# A nanobody interface on an RNA-binding protein from Nitrososphaerota

The starting design is a 124-residue nanobody that sits against loops and strands of an RNA-binding protein from Nitrososphaerota, mainly through CDR2 and CDR3. All structures and effects on binding described here come from a structure prediction model, and none has been measured in the laboratory.

Target sequence: MKNAGSIMHIAGSGRAIIRLKAALPEGQVLYDSKGTKVARVMELIGPVSGPMASAALLTNNTKKSAGSDVFTKDGPAGGRR

Starting design: QVQLVESGGGSVQAGGSLRLSCAASGSTFSTHLMAWFRQAPGKGREGVAVIVNVPVSFDAVKGRFTISQDNAKNTLYLQMNSLKPEDTAMYYCAAVSKDSDFIRFSRPESYQYWGQGTQVTVSS

The predicted pose of the binder on its target:
């Protein structure tokens, strides 16, 4: 898994606002450090120089405080068929 | 002043490939973020791909279309592979100032400058 960024906060809408290390496409699934699905990117937003994701939460376990790292799984090299 | 001119559209059978180009005026790439949009008949304009700190392809074209740019030639590209009939649309390049504090990267209202468009038609 590759570190994709960190949760800045959970917005009033229930979306996770995520500071990204690199821009990600809509629909990208994000994982916690244990490999559990935690969010799905719904929209790429923010400053042009500092992209963010508005992401739908996929688990109640993402209620940990801001600063939690999120991860992408690599493509086919991640051991999937 | 920013001027954008698309080219490379045409007709192709499903499964085929096309490469679109967008010629930009002089200093555009140094000061602007560049993106591709498309508009199918009867639909609104939707984001296709954007170059932020890395290239990103949006939703329906993820994995098939690749945005790139050649800064020396002031040309933006869209490589379109595995084309499907639902990719039939007018394709536009667009630009927005890098000084923008907050945008929605896939939304047409976030972009300031637009080309005239180039038609892509994919037949089954």
């Amino acid at each position: 898994m590759k570190n994709a960024g960190s949760i800045m906060h959970i917005a009033g809408s229930g979306r996770a606002i995520i500071r990204l290390k690199a821009a990600l496409p809509e629909g990208q699934v994000l994982y916690d450090s244990k490999g559990t699905k935690v969010a799905r990117v719904m929209e790429l937003i923010g400053p042009v120089s500092g992209p963010m994701a508005s992401a739908a939460l996929l688990t109640n376990n993402t209620k940990k405080s801001a600063g939690s790292d999120v991860f992408t799984k690599d493509g086919p090299a991640g051991g999937r068929r | 002043q920013v001027q954008l001119v698309e080219s490379g559209g045409g007709s192709v059978q499903a499964g085929g490939s096309l490469r679109l180009s967008c010629a930009a005026s002089g200093s555009t790439f140094s000061t602007h973020l560049m993106a591709w949009f498309r508009q199918a008949p009867g639909k609104g304009r939707e984001g296709v791909a954007v170059i932020v700190n890395v290239p990103v392809s949006f939703d329906a074209v993820k994995g098939r279309f690749t945005i790139s740019q050649d800064n020396a030639k002031n040309t933006l590209y869209l490589q379109m592979n595995s084309l499907k009939p639902e990719d039939t649309a007018m394709y536009y390049c667009a630009a927005v100032s890098k000084d923008s504090d907050f945008i929605r990267f896939s939304r047409p209202e976030s972009y300031q400058y637009w080309g005239q468009g180039t038609q892509v038609t994919v037949s089954s």

Numbering is sequential along each chain and follows no antibody scheme. In the binder's CDR2, Asn53 hydrogen-bonds to the backbone of target Lys21 and Ala23, while Val52, Val54, Val56 and Phe58 cover the target loop from Ala22 to Glu26. In CDR3, the backbones of Ser100, Ile103 and Phe105 pair with those of target Val48, Gly46 and Leu44, respectively, and Arg104 and Arg107 form salt bridges with target Glu43. CDR1 contributes Leu33, which rests on target Val48.

Each trial makes substitutions in the best binder so far, called the reference, and is compared with it.

## CDR2 and the contacts around target Val48

Trial 1 introduces Ser57Ala in CDR2, and predicted affinity is essentially unchanged. Serine and alanine both only graze target Pro25, which suggests that the hydroxyl contributes little. The starting design remains the reference.

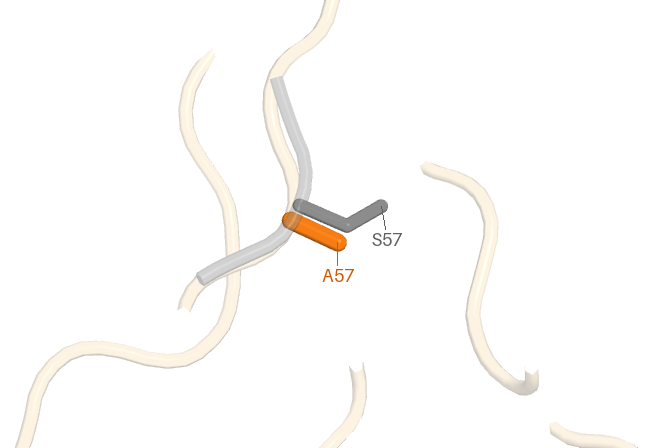
Ser57Ala is shown with the old side chain in gray and the new in orange; target residues, blue in the close-ups, are too distant to be drawn here. Only one of the repeated predictions is pictured each time, with dashes for its possible hydrogen bonds; some don't hold up in repeat predictions, and the text doesn't count them.

Trial 2 combines Ser57Met with Phe105Trp in CDR3 and is predicted to weaken binding greatly. Phe105 lies against target Leu44, Ile45, Gly46 and Val48, but the variant cannot be placed reliably on the target. The larger indole may not fit this site, although a contribution from the methionine cannot be excluded.

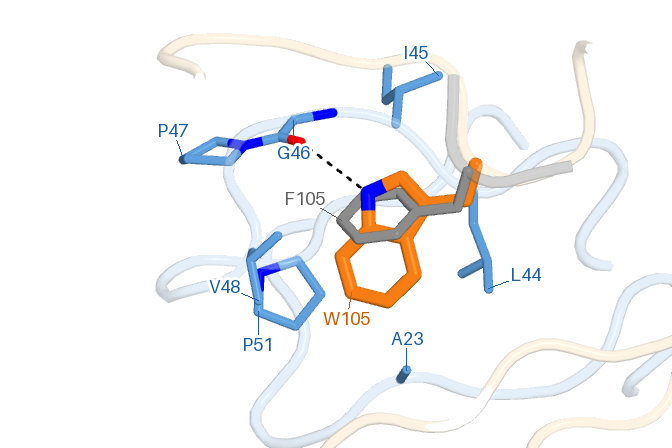
Phe105Trp is shown with target Ala23, Leu44 to Val48, and Pro51.

In trial 3, Val54Ile in CDR2 underperforms in silico. Valine contacts target Ala22 and Ala23, whereas isoleucine keeps only Ala23. The binder also loses the hydrogen bond from Asn53 to target Lys21 and the contact of Val56 with target Leu44. The extra methyl group probably displaces a closely fitted loop.

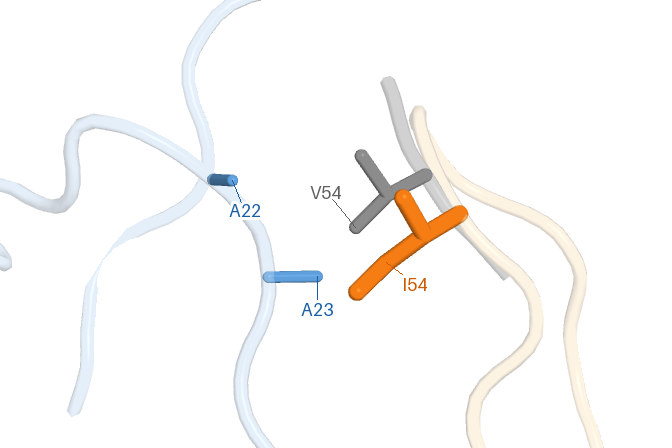
Val54Ile is shown beside target Ala22 and Ala23.

Trial 4, Asp59His in CDR2, leaves predicted affinity about where it was. Either side chain makes only glancing contact with target Glu26, so exchanging the acid for an imidazole seems to matter little in this arrangement.

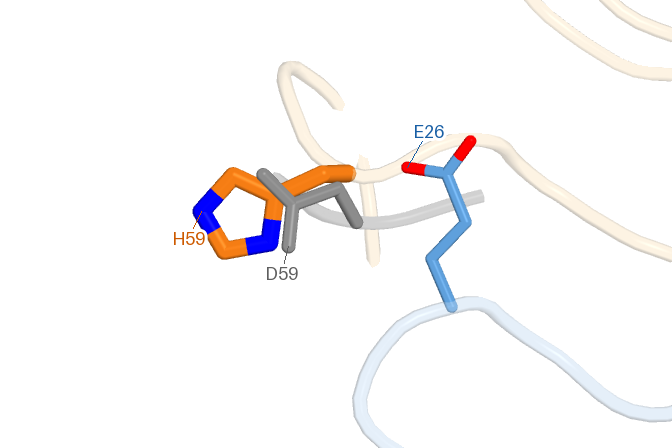
Asp59His is shown beside target Glu26.

Trial 5 joins Leu33Val in CDR1 to Ser100Met and Arg107Ala in CDR3, with no appreciable change in predicted affinity. The shorter Val33 scarcely reaches target Val48, which also loses its backbone bond to binder position 100 and its contact with Ile103, but gains contact with binder Val52. The salt bridge from position 107 to target Glu43 disappears. These interactions may be dispensable, or gains may offset the losses. None of the substitutions is kept.

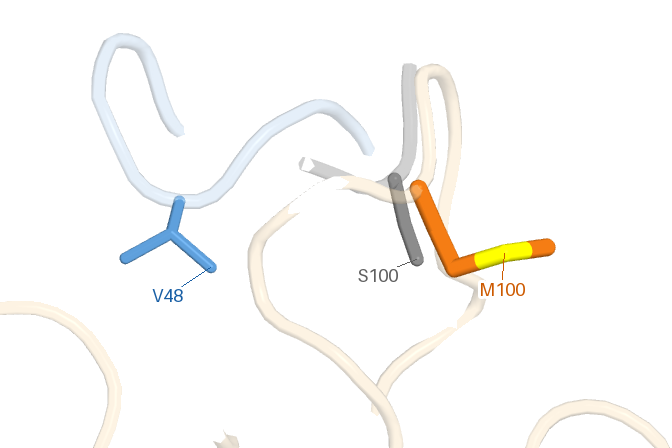
Ser100Met is shown beside target Val48.

## The target's Leu44 to Val48 segment and Glu26

In trial 6, Phe105Tyr is predicted to strengthen binding. The residue keeps its backbone bond to target Leu44 and its packing against Leu44, Ile45 and Gly46. In place of packing on target Val48, it now hydrogen-bonds to the backbone of Gly46, Pro47 and Val48. The likely benefit is that the hydroxyl satisfies polar main-chain groups for which phenylalanine offers no partner.

Elsewhere, binder Val56 gains contact with target Leu44 and Asp59 moves against target Glu26, while Ser100 and Ile103 lose their interactions with target Val48. The Tyr105 design becomes the reference.

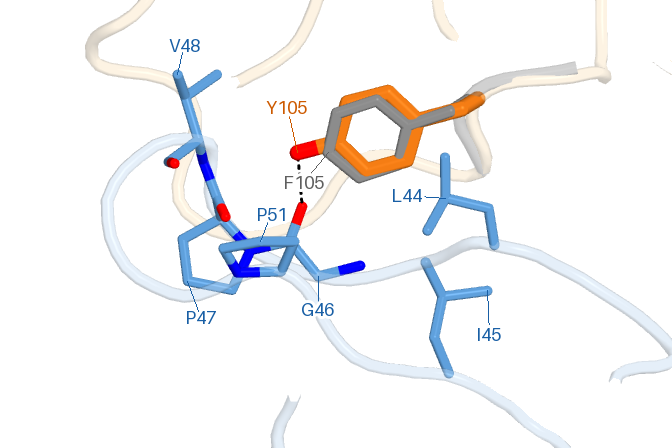
Phe105Tyr is shown with target Leu44 to Val48 and Pro51.

Trial 7 pairs Asp59Ser in CDR2 with Asp101Gly in CDR3, and predicted affinity increases. In the reference, Asp59 presses against target Glu26, bringing like charges together; the neutral serine only brushes it. Relief of repulsion is plausible, and histidine may have made no difference earlier because the acids were then in looser contact. Position 101 remains at the margin of target Gly46 and Pro47, but its lost charge or added flexibility could also contribute. Both substitutions are carried forward.

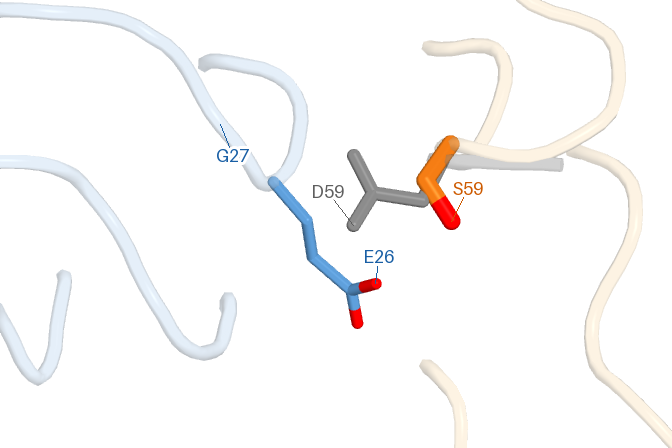
Asp59Ser is shown beside target Glu26 and Gly27.

With Leu33Trp in trial 8, predicted affinity decreases sharply. Leucine rests on target Val48, whereas the tryptophan variant has no dependable bound arrangement. The space between CDR1 and the target is probably too small for an indole.

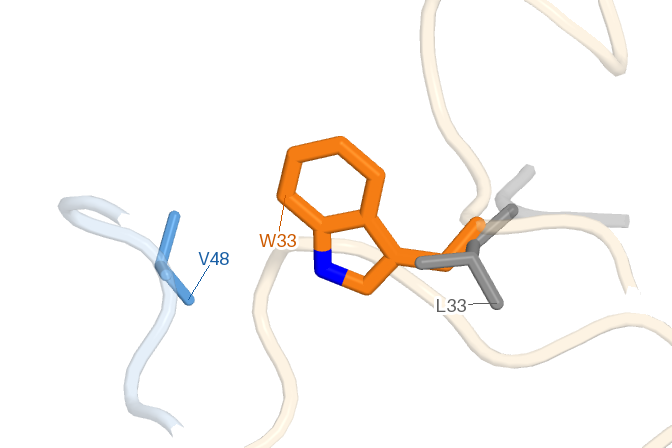
Leu33Trp is shown beside target Val48.

Trial 9, Leu33Val with Phe58Tyr in CDR2, underperforms the reference in silico. Tyr58 lies against target Glu26 as phenylalanine does, but Val33 largely withdraws from target Val48, and binder Tyr105 loses its hydrogen bond to target Pro47. Leucine may help support the tyrosine's site, which would fit the tolerance of valine in trial 5, before Tyr105 was present. The effects of the two substitutions are not separated, however.

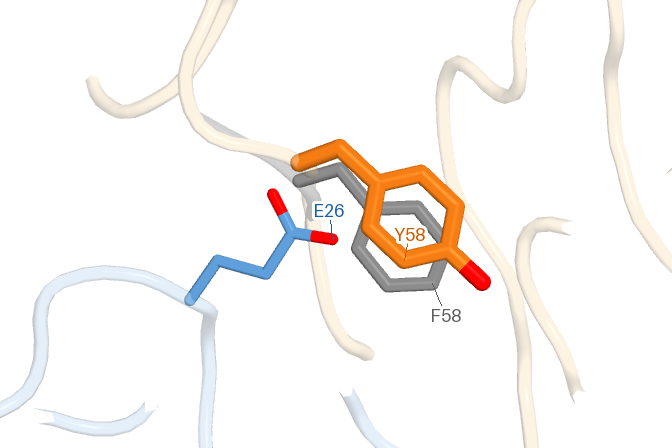
Phe58Tyr is shown beside target Glu26.

Trial 10 brings together Phe29Leu in CDR1, Phe58Tyr in CDR2 and Arg104Trp in CDR3, and outperforms the reference in silico. Position 104 gives up its salt bridge with target Glu43 and instead lays an indole against target Ile45. Tyr58 stays against target Glu26, to which binder Ser59 now hydrogen-bonds through both backbone and side chain. Val56 loses contact with target Leu24, and position 29 has no persistent contact before or after.

Covering the nonpolar isoleucine and supplying donors to Glu26 could each help, particularly as binder Arg107 still pairs with target Glu43. No single substitution can be credited, and all three enter the reference.

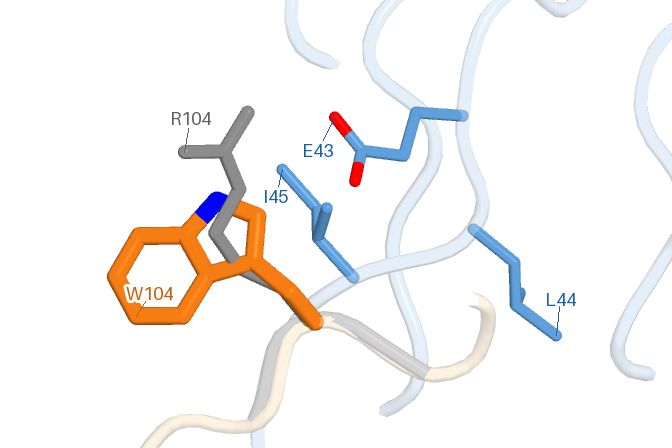
Arg104Trp is shown with target Glu43, Leu44 and Ile45.

## The CDR3 aromatic residues and binder Asn53

Trial 11 makes Lys98Leu, Phe102His and Arg107Lys, all in CDR3, and is predicted to weaken binding substantially. Leu98 preserves the contact with target Val48, and Lys107 the salt bridge with target Glu43. Phe102 covers target Ile45, Gly46 and Met52, whereas histidine exchanges Ile45 for Pro47. New contacts from binder Trp104 and Ser106 to target Glu43, and from Tyr105 to target Val48, do not compensate. A smaller, more polar ring may suit this hydrophobic patch poorly, though the other substitutions could share the cost.

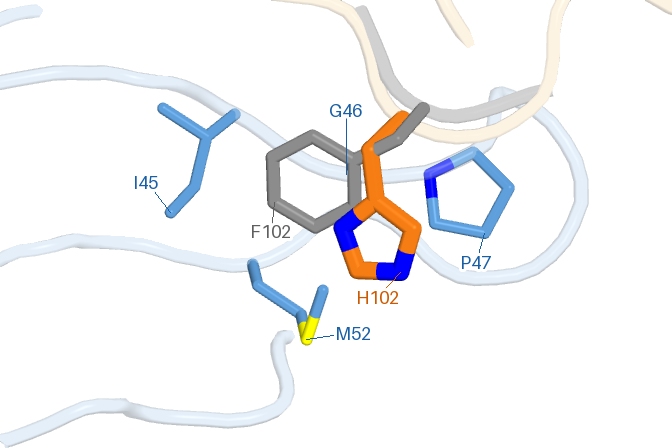
Phe102His is shown with target Ile45, Gly46, Pro47 and Met52.

In trial 12, Asn53Phe in CDR2 causes a large decrease in predicted affinity. The ring spreads over target Leu20 to Ala23 and Pro51, but cannot reproduce the amide's hydrogen bonds to the backbone of target Lys21 and Ala23. Binder Val52 also loses target Ala23, and Val54 loses both Ala22 and Ala23. The asparagine appears to hold the two loops in register in a way that broader nonpolar contact cannot.

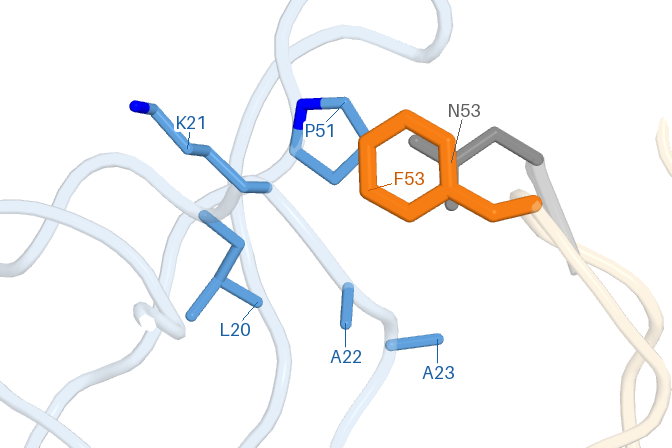
Asn53Phe is shown with target Leu20 to Ala23 and Pro51.

Trial 13 combines Ser59Arg, Phe102Leu and Tyr105Phe, and underperforms in silico by a wide margin. Arg59 keeps the backbone bond to target Glu26 but loses the side-chain bond, and brings its positive charge near target Arg40. Leu102 reaches only target Gly46, releasing Ile45 and Met52. Phe105 packs against target Val48 but lacks the hydroxyl's hydrogen bonds. Each change is a plausible liability, and a new contact between Trp104 and target Glu43 does not offset them.

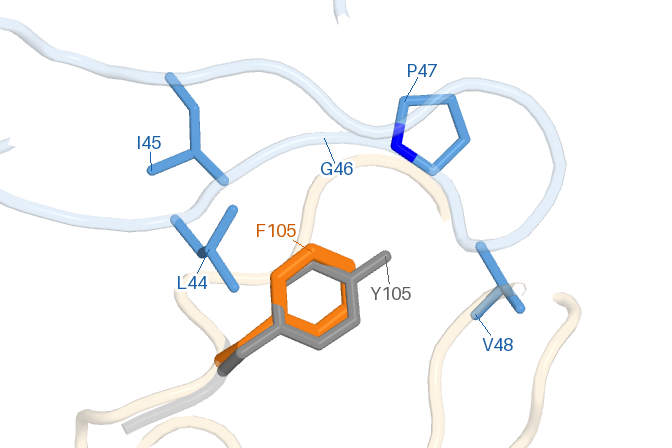
Tyr105Phe is shown with target Leu44 to Val48.

Tyr105Ala, alone in trial 14, is predicted to weaken binding severely. It removes both the ring that lies on target Leu44 to Gly46 and the hydroxyl that bonds to the adjoining backbone, and no trustworthy complex emerges. Alanine could in principle still pair its backbone with target Leu44, so the result suggests that the side chain itself anchors CDR3.

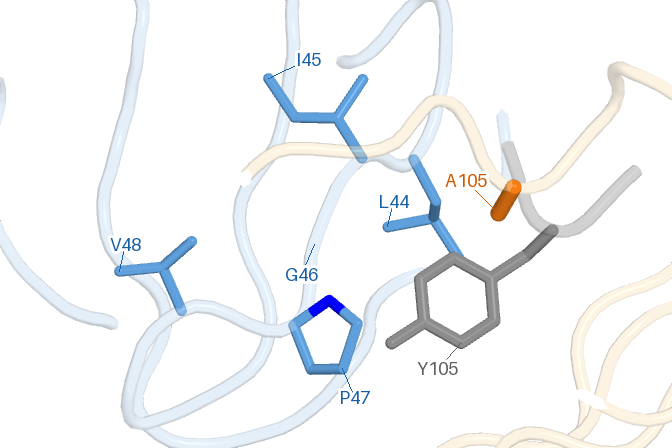
Tyr105Ala is shown with target Leu44 to Val48.

## The CDR2 face and the surface around target Pro51 and Met52

Trial 15 makes Ser57Gly and Tyr58Phe, and predicted affinity decreases. Gly57 only skims target Pro25 and Glu26, and Phe58 keeps the contact with Glu26. Further along CDR2, Asn53 loses its bond to target Lys21 and takes over contact with target Ala22 from Val54, while Val56 regains target Leu24. The loop seems to settle differently, whether through the flexibility of glycine or the missing tyrosine hydroxyl.

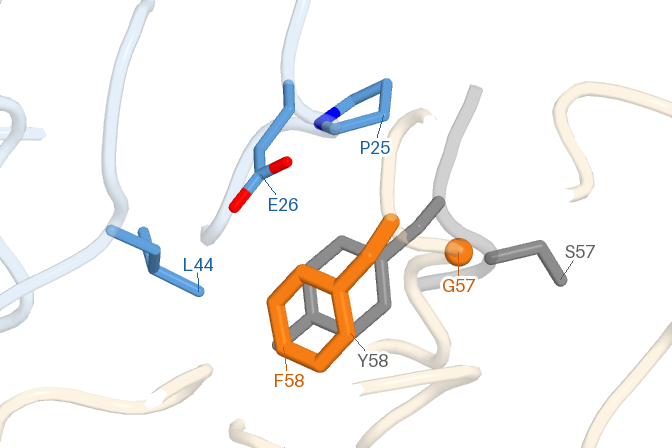
Tyr58Phe and Ser57Gly are shown with target Pro25, Glu26 and Leu44.

In trial 16, Asn53Gly with Tyr105Phe markedly underperforms in silico. Gly53 makes no lasting contact, binder Val54 leaves target Ala22 and Ala23, and Val56 leaves target Pro25. Phe105 retains its backbone pairing and extends its packing to target Val48 and Pro51, but has no side-chain hydrogen bonds. CDR2 and CDR3 thus both lose polar links to the target backbone, a likely cause that cannot be apportioned between them.

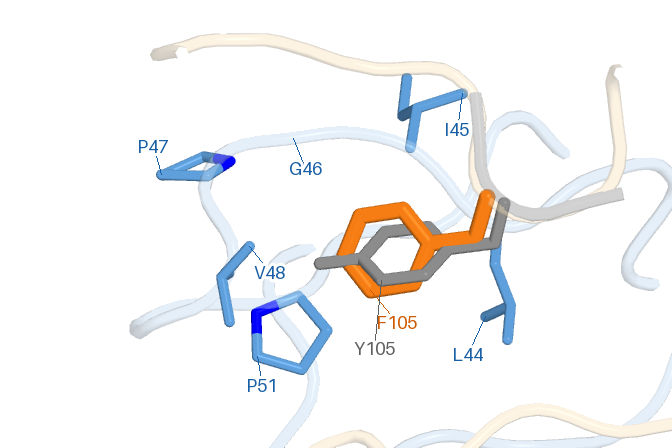
Tyr105Phe is shown with target Leu44 to Val48 and Pro51.

Trial 17 introduces Ser57Thr, Tyr58Phe and Tyr105Phe, and predicted affinity decreases steeply. Thr57 remains peripheral to target Pro25 and Glu26, and Phe58 still meets Glu26. Binder Asn53, Val56 and Trp104 gain packing on target Ala22, Leu24 and Glu43, respectively. The evident loss is the bonding of the Tyr105 hydroxyl to target Gly46, Pro47 and Val48. This agrees with trial 6, although the CDR2 substitutions may add to the decline.

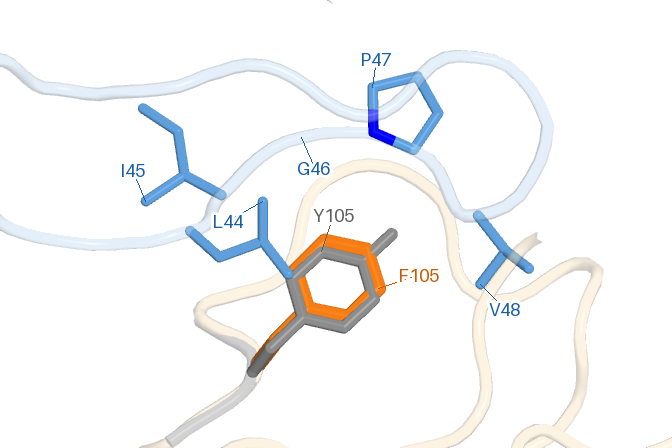
Tyr105Phe is shown beside the target segment from Leu44 to Val48.

Trial 18, Val52Leu in CDR2 with Phe102Ile in CDR3, is predicted to weaken binding greatly. Val52 sits among target Ala23, Val48 and Pro51, whereas the longer leucine keeps only Ala23. Ile102 touches target Gly46 and Pro47 but no longer Ile45 or Met52. Although Trp104 gains target Glu43, Val56 loses target Pro25, and target Glu26 loses the packing of Tyr58 and the backbone bond from Ser59. Since both replacements are hydrophobic, shape probably matters at one or both sites.

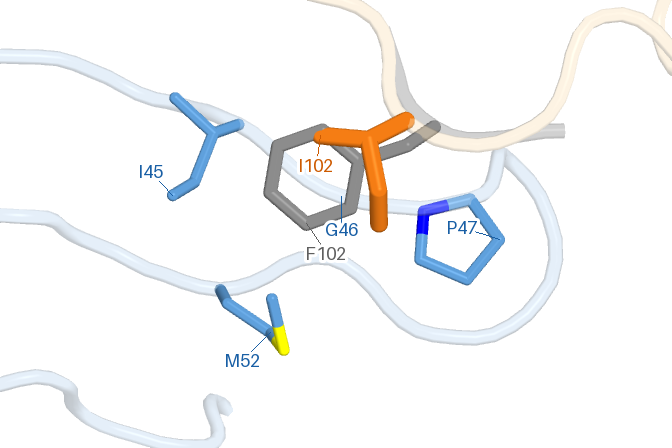
Phe102Ile is shown with target Ile45, Gly46, Pro47 and Met52.

With Val52Trp, Phe102Leu and Trp104Lys, trial 19 falls far below the reference in silico. The modelled complex is too uncertain for its contacts to explain the result. Tryptophan may overfill the site of binder Val52, and the other substitutions remove the rings that cover target Ile45, but both explanations remain conjecture.

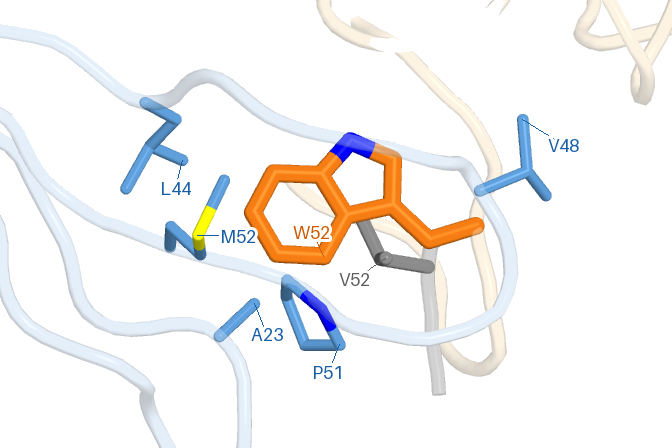
Val52Trp is shown with target Ala23, Leu44, Val48, Pro51 and Met52.

## The interface as a whole

The best design overall is the reference established in trial 10. It carries Phe29Leu, Phe58Tyr, Asp59Ser, Asp101Gly, Arg104Trp and Phe105Tyr, has a confidently predicted interface, and far outperforms the starting design in silico.

Final design: QVQLVESGGGSVQAGGSLRLSCAASGSTLSTHLMAWFRQAPGKGREGVAVIVNVPVSYSAVKGRFTISQDNAKNTLYLQMNSLKPEDTAMYYCAAVSKDSGFIWYSRPESYQYWGQGTQVTVSS

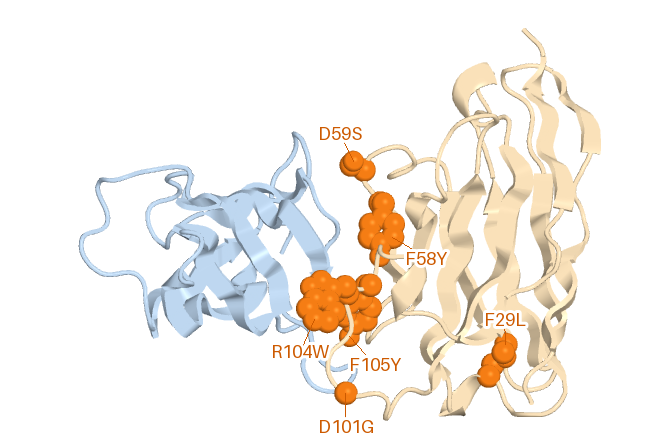
The whole final complex is shown with the target in pale blue, the binder in pale orange, and the side chains that differ from the start as orange spheres.

The predictions favor a binder that hydrogen-bonds to the target's exposed backbone from both CDR2 and CDR3. Position 53 calls for a compact amide facing target Lys21 and Ala23. Position 105 calls for tyrosine, whose ring covers target Leu44 to Gly46 and whose hydroxyl reaches the following loop, alongside the backbone pairing of binder Ile103. Single substitutions support both preferences.

Around these anchors, the predictions favor closely fitted aliphatic residues at binder Leu33 and Val54. Combined substitutions give less direct support to Val52, to aromatic Phe102 and Trp104 over target Ile45, and to Tyr58 with a small neutral donor, Ser59, beside target Glu26. The salt bridges to target Glu43 appear individually negotiable.

The changes to avoid are added bulk at binder positions 33 and 54, and probably 52, and loss of the hydrogen-bonding side chains at 53 and 105. More tentatively, the predictions also disfavor a smaller residue at 102 and a charge at 59, where an acid meets target Glu26 and a long basic side chain approaches target Arg40.